A binder for this site on a STAS domain-containing protein from Streptomyces has to reconcile two kinds of chemistry. Helices present leucine and methionine side chains that favor burial, while neighboring loops carry aspartates that need water or polar partners. The structures and outcomes below are predictions from a structural model, plausible but not verified by measurement.

Target sequence: MDADAHLPVPPRPPAVVVVQGDMDLDTSAPLAESLLAAAHANPVVVLDTSGITFADSAFLNLLLQAHALTELRIAGPPHQLQRLLEMTGADAVLQLHPTVRAASSAVPLSDREAG

Starting minibinder, 94 residues: SKKLEEKRKELEKEGDAFFFRQKGSGKAPFYIVVYEDEDGRYNGAVLDEDGLSKPKAFDTPQEAFRFAVELAEELYPDYKSVRLLISIYEYLSQ

Co-folded model of the target and the binder:
């Protein structure tokens, strides 16, 4: 039973892709397939990184590829990933959010006014 | 490998240091290390089973990290996964 059937339909949440575990050259191919497909199909993609236990340069390269295709929002980067993004300077390029909820609620860059 | 992890854990107790170990195509036999010294500068180094290389200090953590990556490539020229880190740096430098 949908209690809000007569209310305005809420905005569709953006596509969310979830990643878990170690992400390196040997393990990232399934994520690459799903993330890039989502990036081609959607103007905004949220990548939930909260389940990552480790990330290396192959994962960072995949993030930059997706970034080139869609408005990519990185949600919940664990400490190791956050430090790697800082050390490589990728945090200046990629849009980071503390949670999936924050990333899903963000205003698209195309709709923002210059401050 | 077990000896490397013991050395990493000992260094981790000394302060807030960043340790990075590339894993694709086999685990690297080393960590890339960046830590802030008492003067507020960022030191890059490589940690392997022989110990910590001579660190070099920089004004930014990104410079320290790049130095450590380049040193690791010099010390381990046959370990191809290091090239992915350099490719990221080249992309971001544009």
């Amino acid at each position: 039973m949908d209690a809000d059937a007569h209310l305005p339909v809420p905005p569709r949440p953006p596509a969310v892709v979830v990643v878990q575990g170690d992400m390196d050259l040997d393990t990232s191919a399934p994520l690459a397939e799903s993330l890039l497909a989502a990036a081609h199909a959607n103007p905004v993609v949220v990548l939930d990184t909260s389940g990552i236990t480790f990330a290396d340069s192959a994962f960072l390269n995949l993030l930059l590829q997706a970034h080139a295709l869609t408005e990519l929002r990185i949600a919940g980067p664990p400490h190791q990933l956050q430090r790697l993004l800082e050390m490589t300077g990728a945090d200046a390029v990629l849009q980071l959010h503390p949670t999936v909820r924050a990333a899903s609620s963000a205003v698209p860059l195309s709709d923002r006014e210059a401050g | 490998s077990k000896k490397l992890e013991e050395k990493r854990k000992e260094l981790e107790k000394e302060g807030d240091a960043f340790f990075f170990r590339q894993k694709g195509s086999g685990k690297a036999p080393f960590y890339i290390v960046v830590y802030e010294d008492e003067d507020g500068r960022y030191n890059g180094a490589v940690l392997d089973e022989d110990g910590l290389s001579k660190p070099k200090a920089f004004d930014t953590p990104q410079e320290a990290f790049r130095f450590a990556v380049e040193l690791a490539e010099e010390l381990y020229p046959d370990y191809k996964s290091v090239r992915l880190l350099i490719s990221i740096y080249e992309y971001l430098s544009q």

In the starting design, the binder's first strand and its second and third helices meet the target's helices, and a binder loop approaches target F54 and D26. Each step makes substitutions in the current lead, the best design up to that point, and is judged against it.

## Step 1: K80E

Binder K80, in the third helix, has no stable contact with the target. K80E is expected to improve binding, and the variant becomes the current lead.

E80 rests against target L25. Binder S81 gains a backbone hydrogen bond to target S57, R21 replaces K23 against target F54, and Q22 loses its contacts. These small rearrangements may contribute, but the contacts do not explain why a negative charge suits this position.

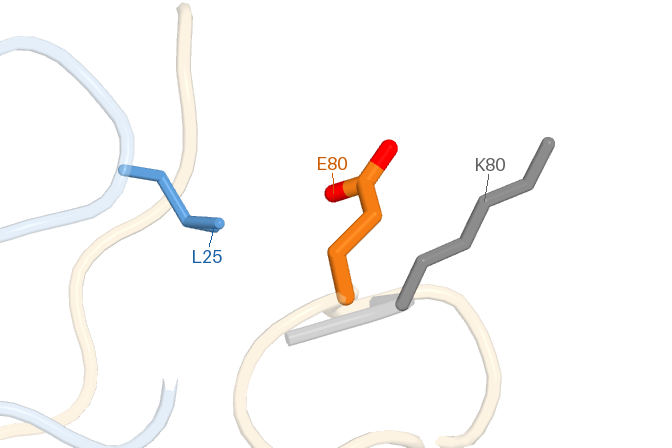
K80E beside target L25, with the earlier binder laid onto the new pose, the old side chain gray, the new one orange and target residues blue. Only one of the repeated predictions is pictured each time, with dashes for its possible hydrogen bonds; the text counts only contacts that most of the models share.

## Step 2: D16N and Q22Y

In the binder's loops, D16 forms a salt bridge with target R83, while Q22 has no steady partner. Compared with the current lead, D16N with Q22Y gives far weaker predicted binding.

Neutral N16 loses the salt bridge, and Y22 only grazes target D56, S57 and L84. Giving up a charge pair for a poorly seated ring is a plausible cause, though the substitutions cannot be separated.

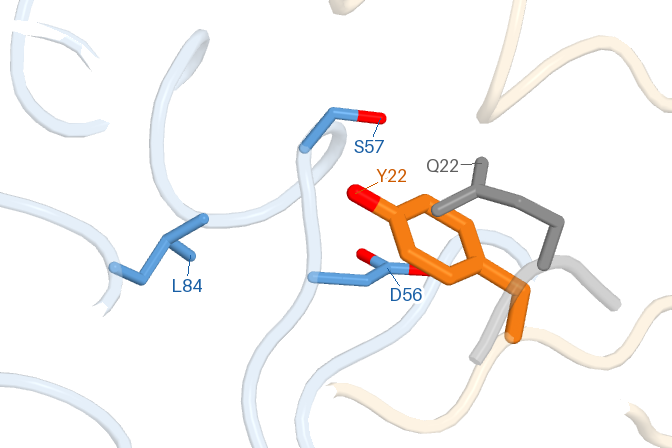
Q22Y with target D56, S57 and L84.

## Step 3: P61Y and L92H

Binder P61, in the second helix, touches target M87, and L92, in the third, lies against target A90 and V93. Where P61Y and L92H are made, modelled affinity falls steeply.

The variant cannot be placed on the target with confidence. Tyrosine may crowd M87, or histidine may be too polar for the patch that leucine covers.

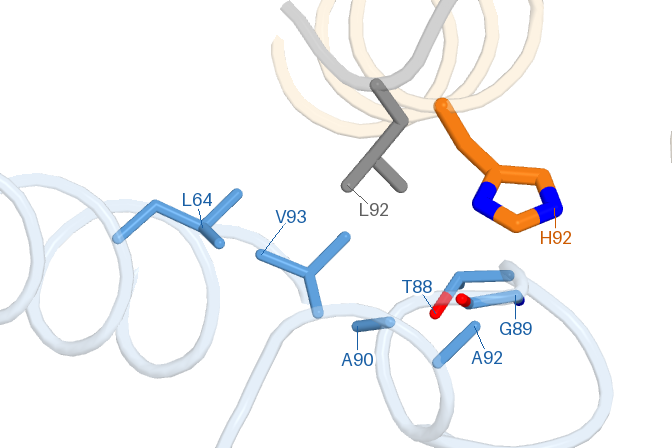
L92H with target L64, T88, G89, A90, A92 and V93.

## Step 4: D16W and L84V

Binder D16 pairs with target R83, and binder L84, in the third helix, meets target S57, A58 and N61. With D16W and L84V, predicted target engagement is greatly reduced.

W16 merely brushes R83, and the shorter V84 keeps only N61. The binder shifts, and its F18, R21 and Q62 lose contact with target L84, F54 and M87, respectively. The missing charge, the reduced reach or both could unsettle the pose.

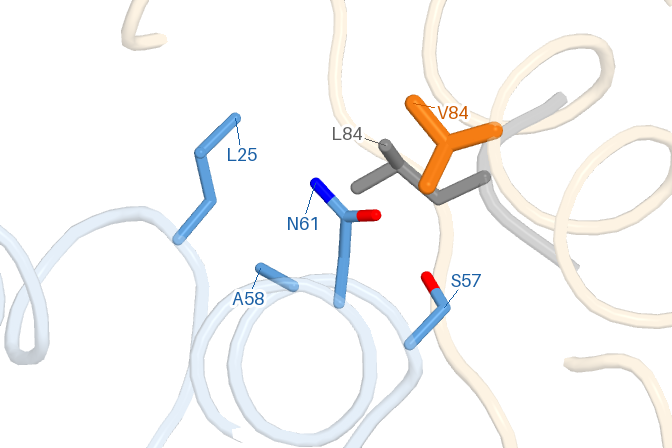
L84V with target L25, S57, A58 and N61.

## Step 5: I88R

Binder I88, in the third helix, nestles against target L60, N61 and L64. In the I88R variant, recognition of the target is predicted to be far poorer than in the current lead.

No reliable pose emerges. Arginine probably brings a long, charged side chain into a largely hydrophobic spot with no acidic partner to offset its burial.

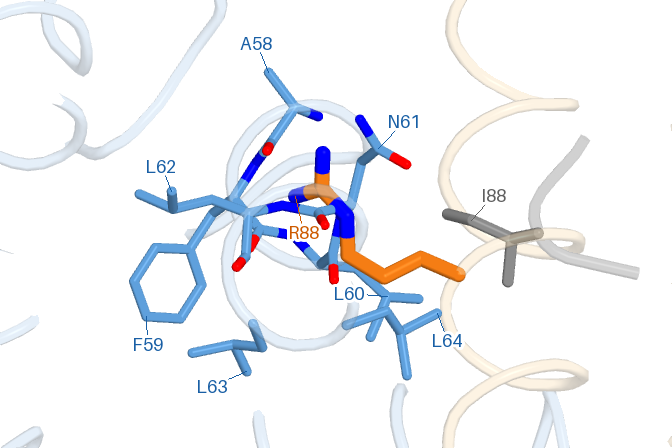
I88R, laid onto the earlier design's pose, with target residues A58 through L64.

## Step 6: R21W

Binder R21 lies in a loop against target F54. If we introduce R21W, the model shows essentially steady binding, so the lead is unchanged.

W21 also meets F54, while binder K23 gains a salt bridge to target D22 and touches D24, without a net benefit. Arginine and tryptophan both offer a flat surface to an aromatic ring, which may explain the tolerance.

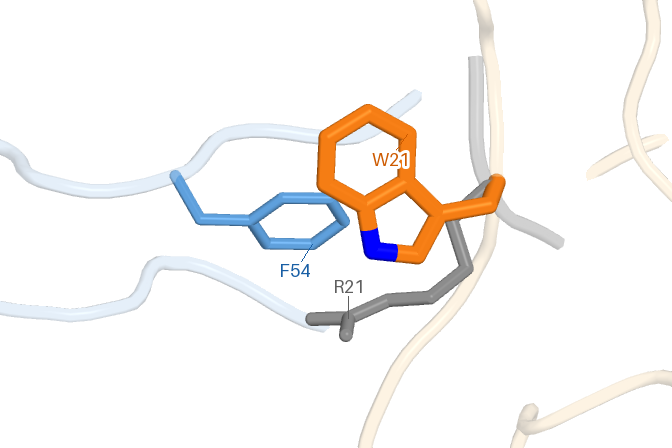
R21W with target F54.

## Step 7: Q62L

Binder Q62, in the second helix, hydrogen bonds to the backbone of target E86 and leans on M87. Q62L is expected to weaken binding.

Leucine cannot form that bond and only skims either residue. Binder L85 and Y91 also lose contact with target S57 and L64. The glutamine amide likely helps secure this edge of the interface.

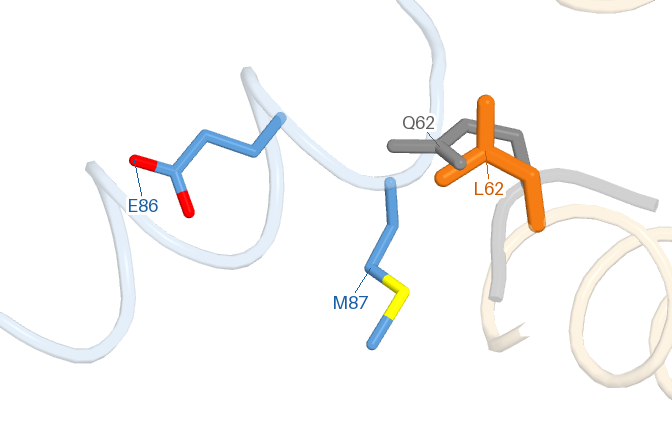
Q62L with target E86 and M87.

## Step 8: S81L

Binder S81, in the third helix, makes a backbone hydrogen bond to target S57. Against the current lead, S81L is computed to bind far less well.

L81 keeps that bond and reaches target L25, D56 and A58. Binder S25 gains hydrogen bonds to target D26 and K23 replaces R21 at F54, but the salt bridge from binder D16 to target R83 disappears. The added contacts do not explain the outcome, although a bulky nonpolar group beside target D56 may be costly.

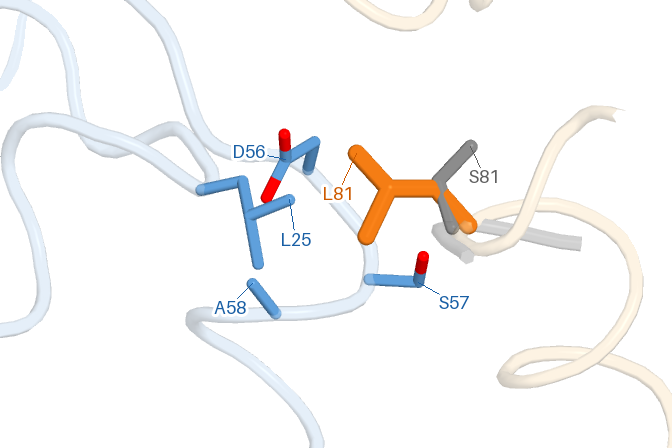
S81L with target L25, D56, S57 and A58.

## Step 9: F18M and L92N

Binder F18, in the first strand, covers target R83, L84 and M87, while binder L92 covers A90 and V93. Where F18M and L92N are made, predicted affinity drops sharply.

The model settles on no dependable pose. Methionine lacks the broad face of the ring, and asparagine is poorly suited to a hydrophobic patch. As in step 3, a polar residue at binder position 92 accompanies a large loss, but again it is not the only change.

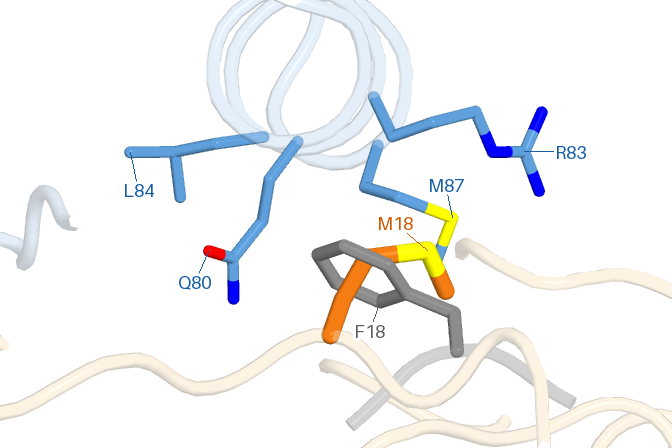
F18M with target Q80, R83, L84 and M87.

## Step 10: F20R

Binder F20, also in the first strand, sits against target D56. The modelled effect of F20R on target engagement is a large reduction.

R20 forms no salt bridge with that aspartate and makes only glancing contact with target L84. The position appears to value nonpolar bulk more than a complementary charge.

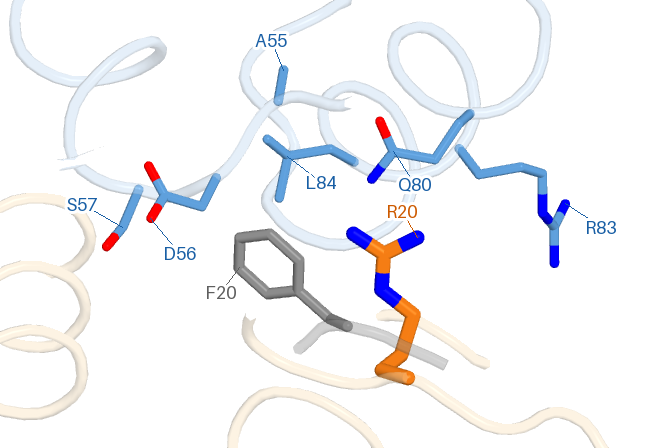
F20R with target A55, D56, S57, Q80, R83 and L84.

## Step 11: F20I and Q62Y

Binder F20 touches target D56, and Q62 engages the E86 backbone and M87. In the variant with F20I and Q62Y, predicted recognition is poorer than in the current lead.

I20 retains D56 and reaches target L84, while Y62 keeps M87 but lacks the hydrogen bond. Binder F18 gains target Q80, and D16 loses its salt bridge. The missing hydrogen bond echoes step 7, so the decline need not come from isoleucine.

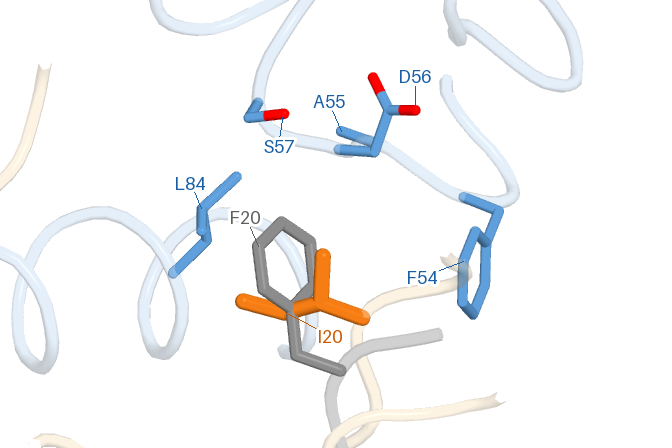
F20I with target F54, A55, D56, S57 and L84.

## Step 12: R21H and F65R

Binder R21 meets target F54, and F65, in the second helix, lies over target M87 and T88. If we introduce R21H and F65R, the prediction is much looser binding.

The binder's placement becomes uncertain. Because position 21 tolerates tryptophan, a charge in place of the ring covering M87 is the likelier cause, though neither substitution is tested alone.

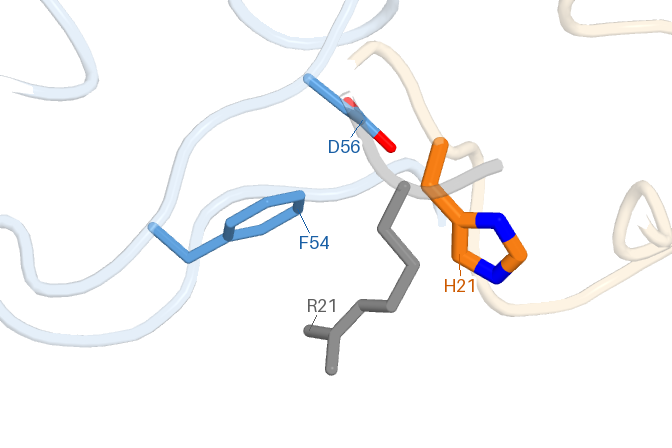
R21H with target F54 and D56.

## Step 13: Q62F and L84M

Binder Q62 engages the target's E86 backbone and M87, and binder L84 contacts S57, A58 and N61. Together, Q62F and L84M are expected to weaken binding.

F62 moves to target T88 and G89, and M84 gives up N61. Binder S25 gains hydrogen bonds to target D26, and K23 replaces R21 at F54. Every replacement of Q62 tried removes the bond to E86, a plausible common cost, although M84 may contribute here.

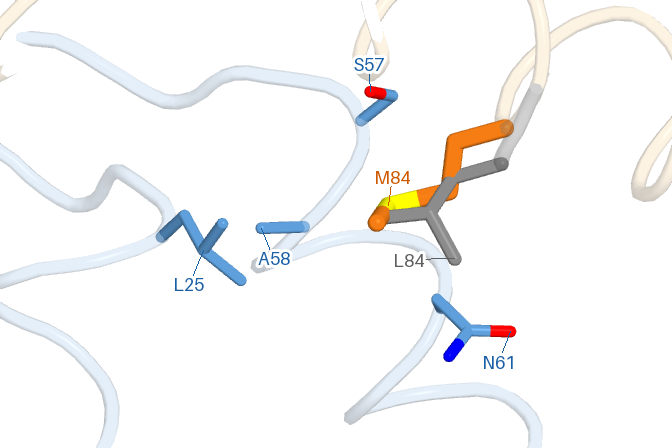
L84M with target L25, S57, A58 and N61.

## Step 14: S25R and L85F

Binder S25, in a loop, has no lasting target contact, and L85, in the third helix, touches target S57. With S25R and L85F, predicted binding surpasses that of the current lead, and both substitutions are carried forward.

R25 forms a salt bridge and a backbone hydrogen bond with target D26, and lies along target L25, hydrogen bonding to its backbone. F85 keeps S57 and extends to target L84 and T88. Binder K23 pairs with target D22 and joins F20 against F54, while R21 leaves F54 and Q62 leaves M87. Charge pairing at the acidic loop and fuller packing between the helices may both help.

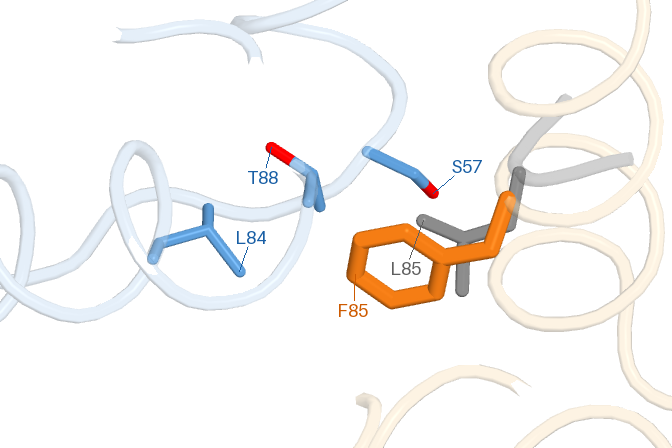
L85F with target S57, L84 and T88.

## Step 15: S81V

In the current lead, binder S81 hydrogen bonds to target D56 and keeps its backbone bond to S57. Where S81V is made, computed affinity declines steeply.

V81 holds no stable contact. Binder R25 lets go of target L25, and L92 of target A90. Taken with S81L, this suggests that the position needs a small polar side chain next to D56.

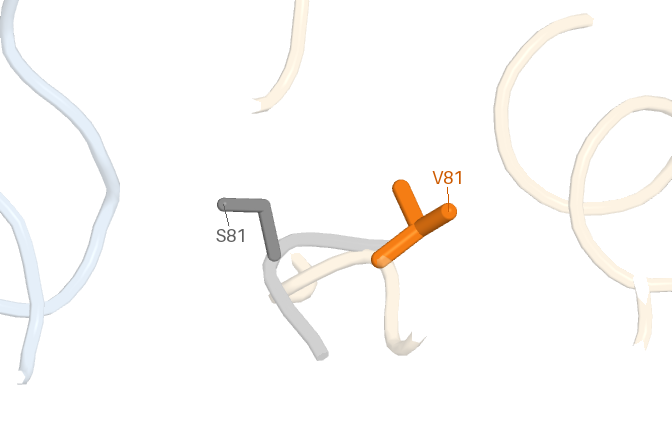
S81V, with the earlier binder laid onto the new pose and no target residue near enough to draw.

## Step 16: L84I and Y89L

Binder L84 touches target S57 and A58, while Y89, in the same helix, contacts T88 and hydrogen bonds to the M87 backbone. With L84I and Y89L, predicted target engagement improves, making this variant the current lead.

I84 keeps the same partners, and L89 retains T88 without the hydrogen bond. Binder L92 trades target V93 for T88, and Y91 leaves target L64. The helix may seat more comfortably, but the contacts neither account for the gain nor assign it to one substitution.

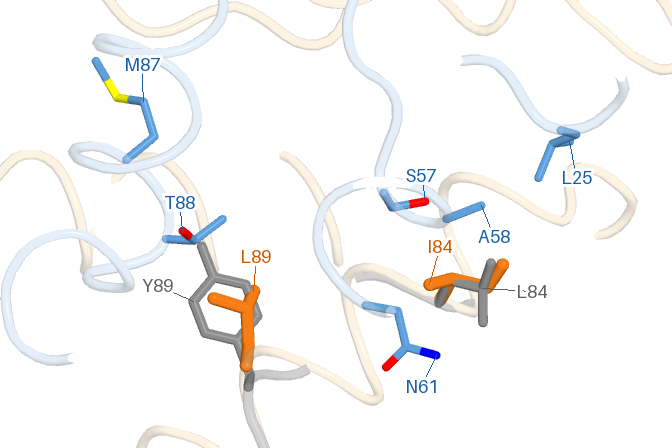
L84I and Y89L with target L25, S57, A58, N61, M87 and T88.

## Step 17: G24N and F65I

Binder G24, in a loop, lightly brushes target D24, L25 and D26, and F65 covers target M87 and T88. In the variant with G24N and F65I, modelled recognition is far poorer than in the current lead.

N24 finds no steady partner, and I65 keeps only M87. Binder I84 gains target N61, but F20 loses F54 and D56, and Q22 loses L25. The loop may need glycine's flexibility, or isoleucine may be too small to replace the ring.

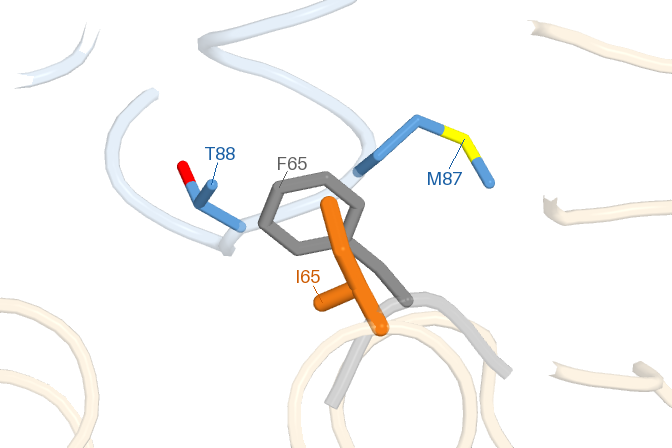
F65I with target M87 and T88.

## What the predictions favor

The best design is the variant from step 16, carrying S25R, K80E, L84I, L85F and Y89L. It is predicted to bind far better than the starting design, with a confidently modelled interface.

Final sequence: SKKLEEKRKELEKEGDAFFFRQKGRGKAPFYIVVYEDEDGRYNGAVLDEDGLSKPKAFDTPQEAFRFAVELAEELYPDYESVRIFISILEYLSQ

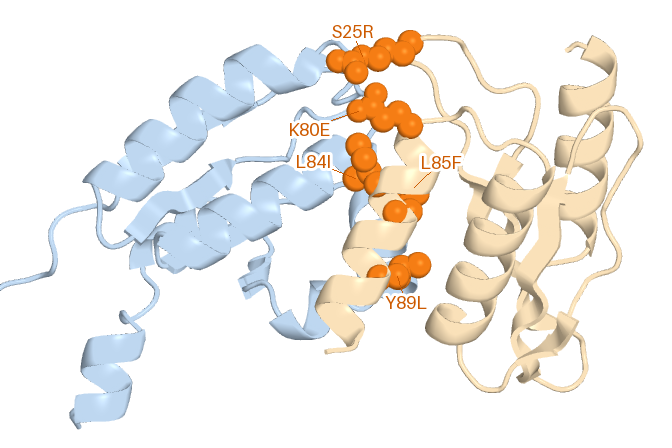
The final complex, with the target pale blue, the binder pale orange and side chains that differ from the start as orange spheres.

The predictions favor a hydrophobic center over the target's helices. Binder F18, V34, P61 and F65 surround target M87, F85 reaches target L84 and T88, and I88 meets target L60 and L64. Aliphatic residues at binder positions 84, 89 and 92 complete this surface, and F20 adds a ring beside target F54 and D56. Support is most direct for nonpolar side chains at positions 20 and 88, since the other positions are changed only in pairs or not at all.

Around that center, the model favors specific polar residues on the binder: serine at 81 for target D56 and S57, glutamine at 62 for the E86 backbone, and glutamate over lysine at 80. Basic residues at 23 and 25 pair with target D22 and D26 in the best design, while position 21 tolerates arginine or tryptophan in the earlier lead.

The changes to avoid are arginine at binder positions 20 and 88, larger nonpolar residues at 81, and loss of the amide at 62. On the weaker evidence of paired substitutions, the predictions also disfavor polar residues at 92, removal of the rings at 18 and 65, and replacement of D16, G24 or P61.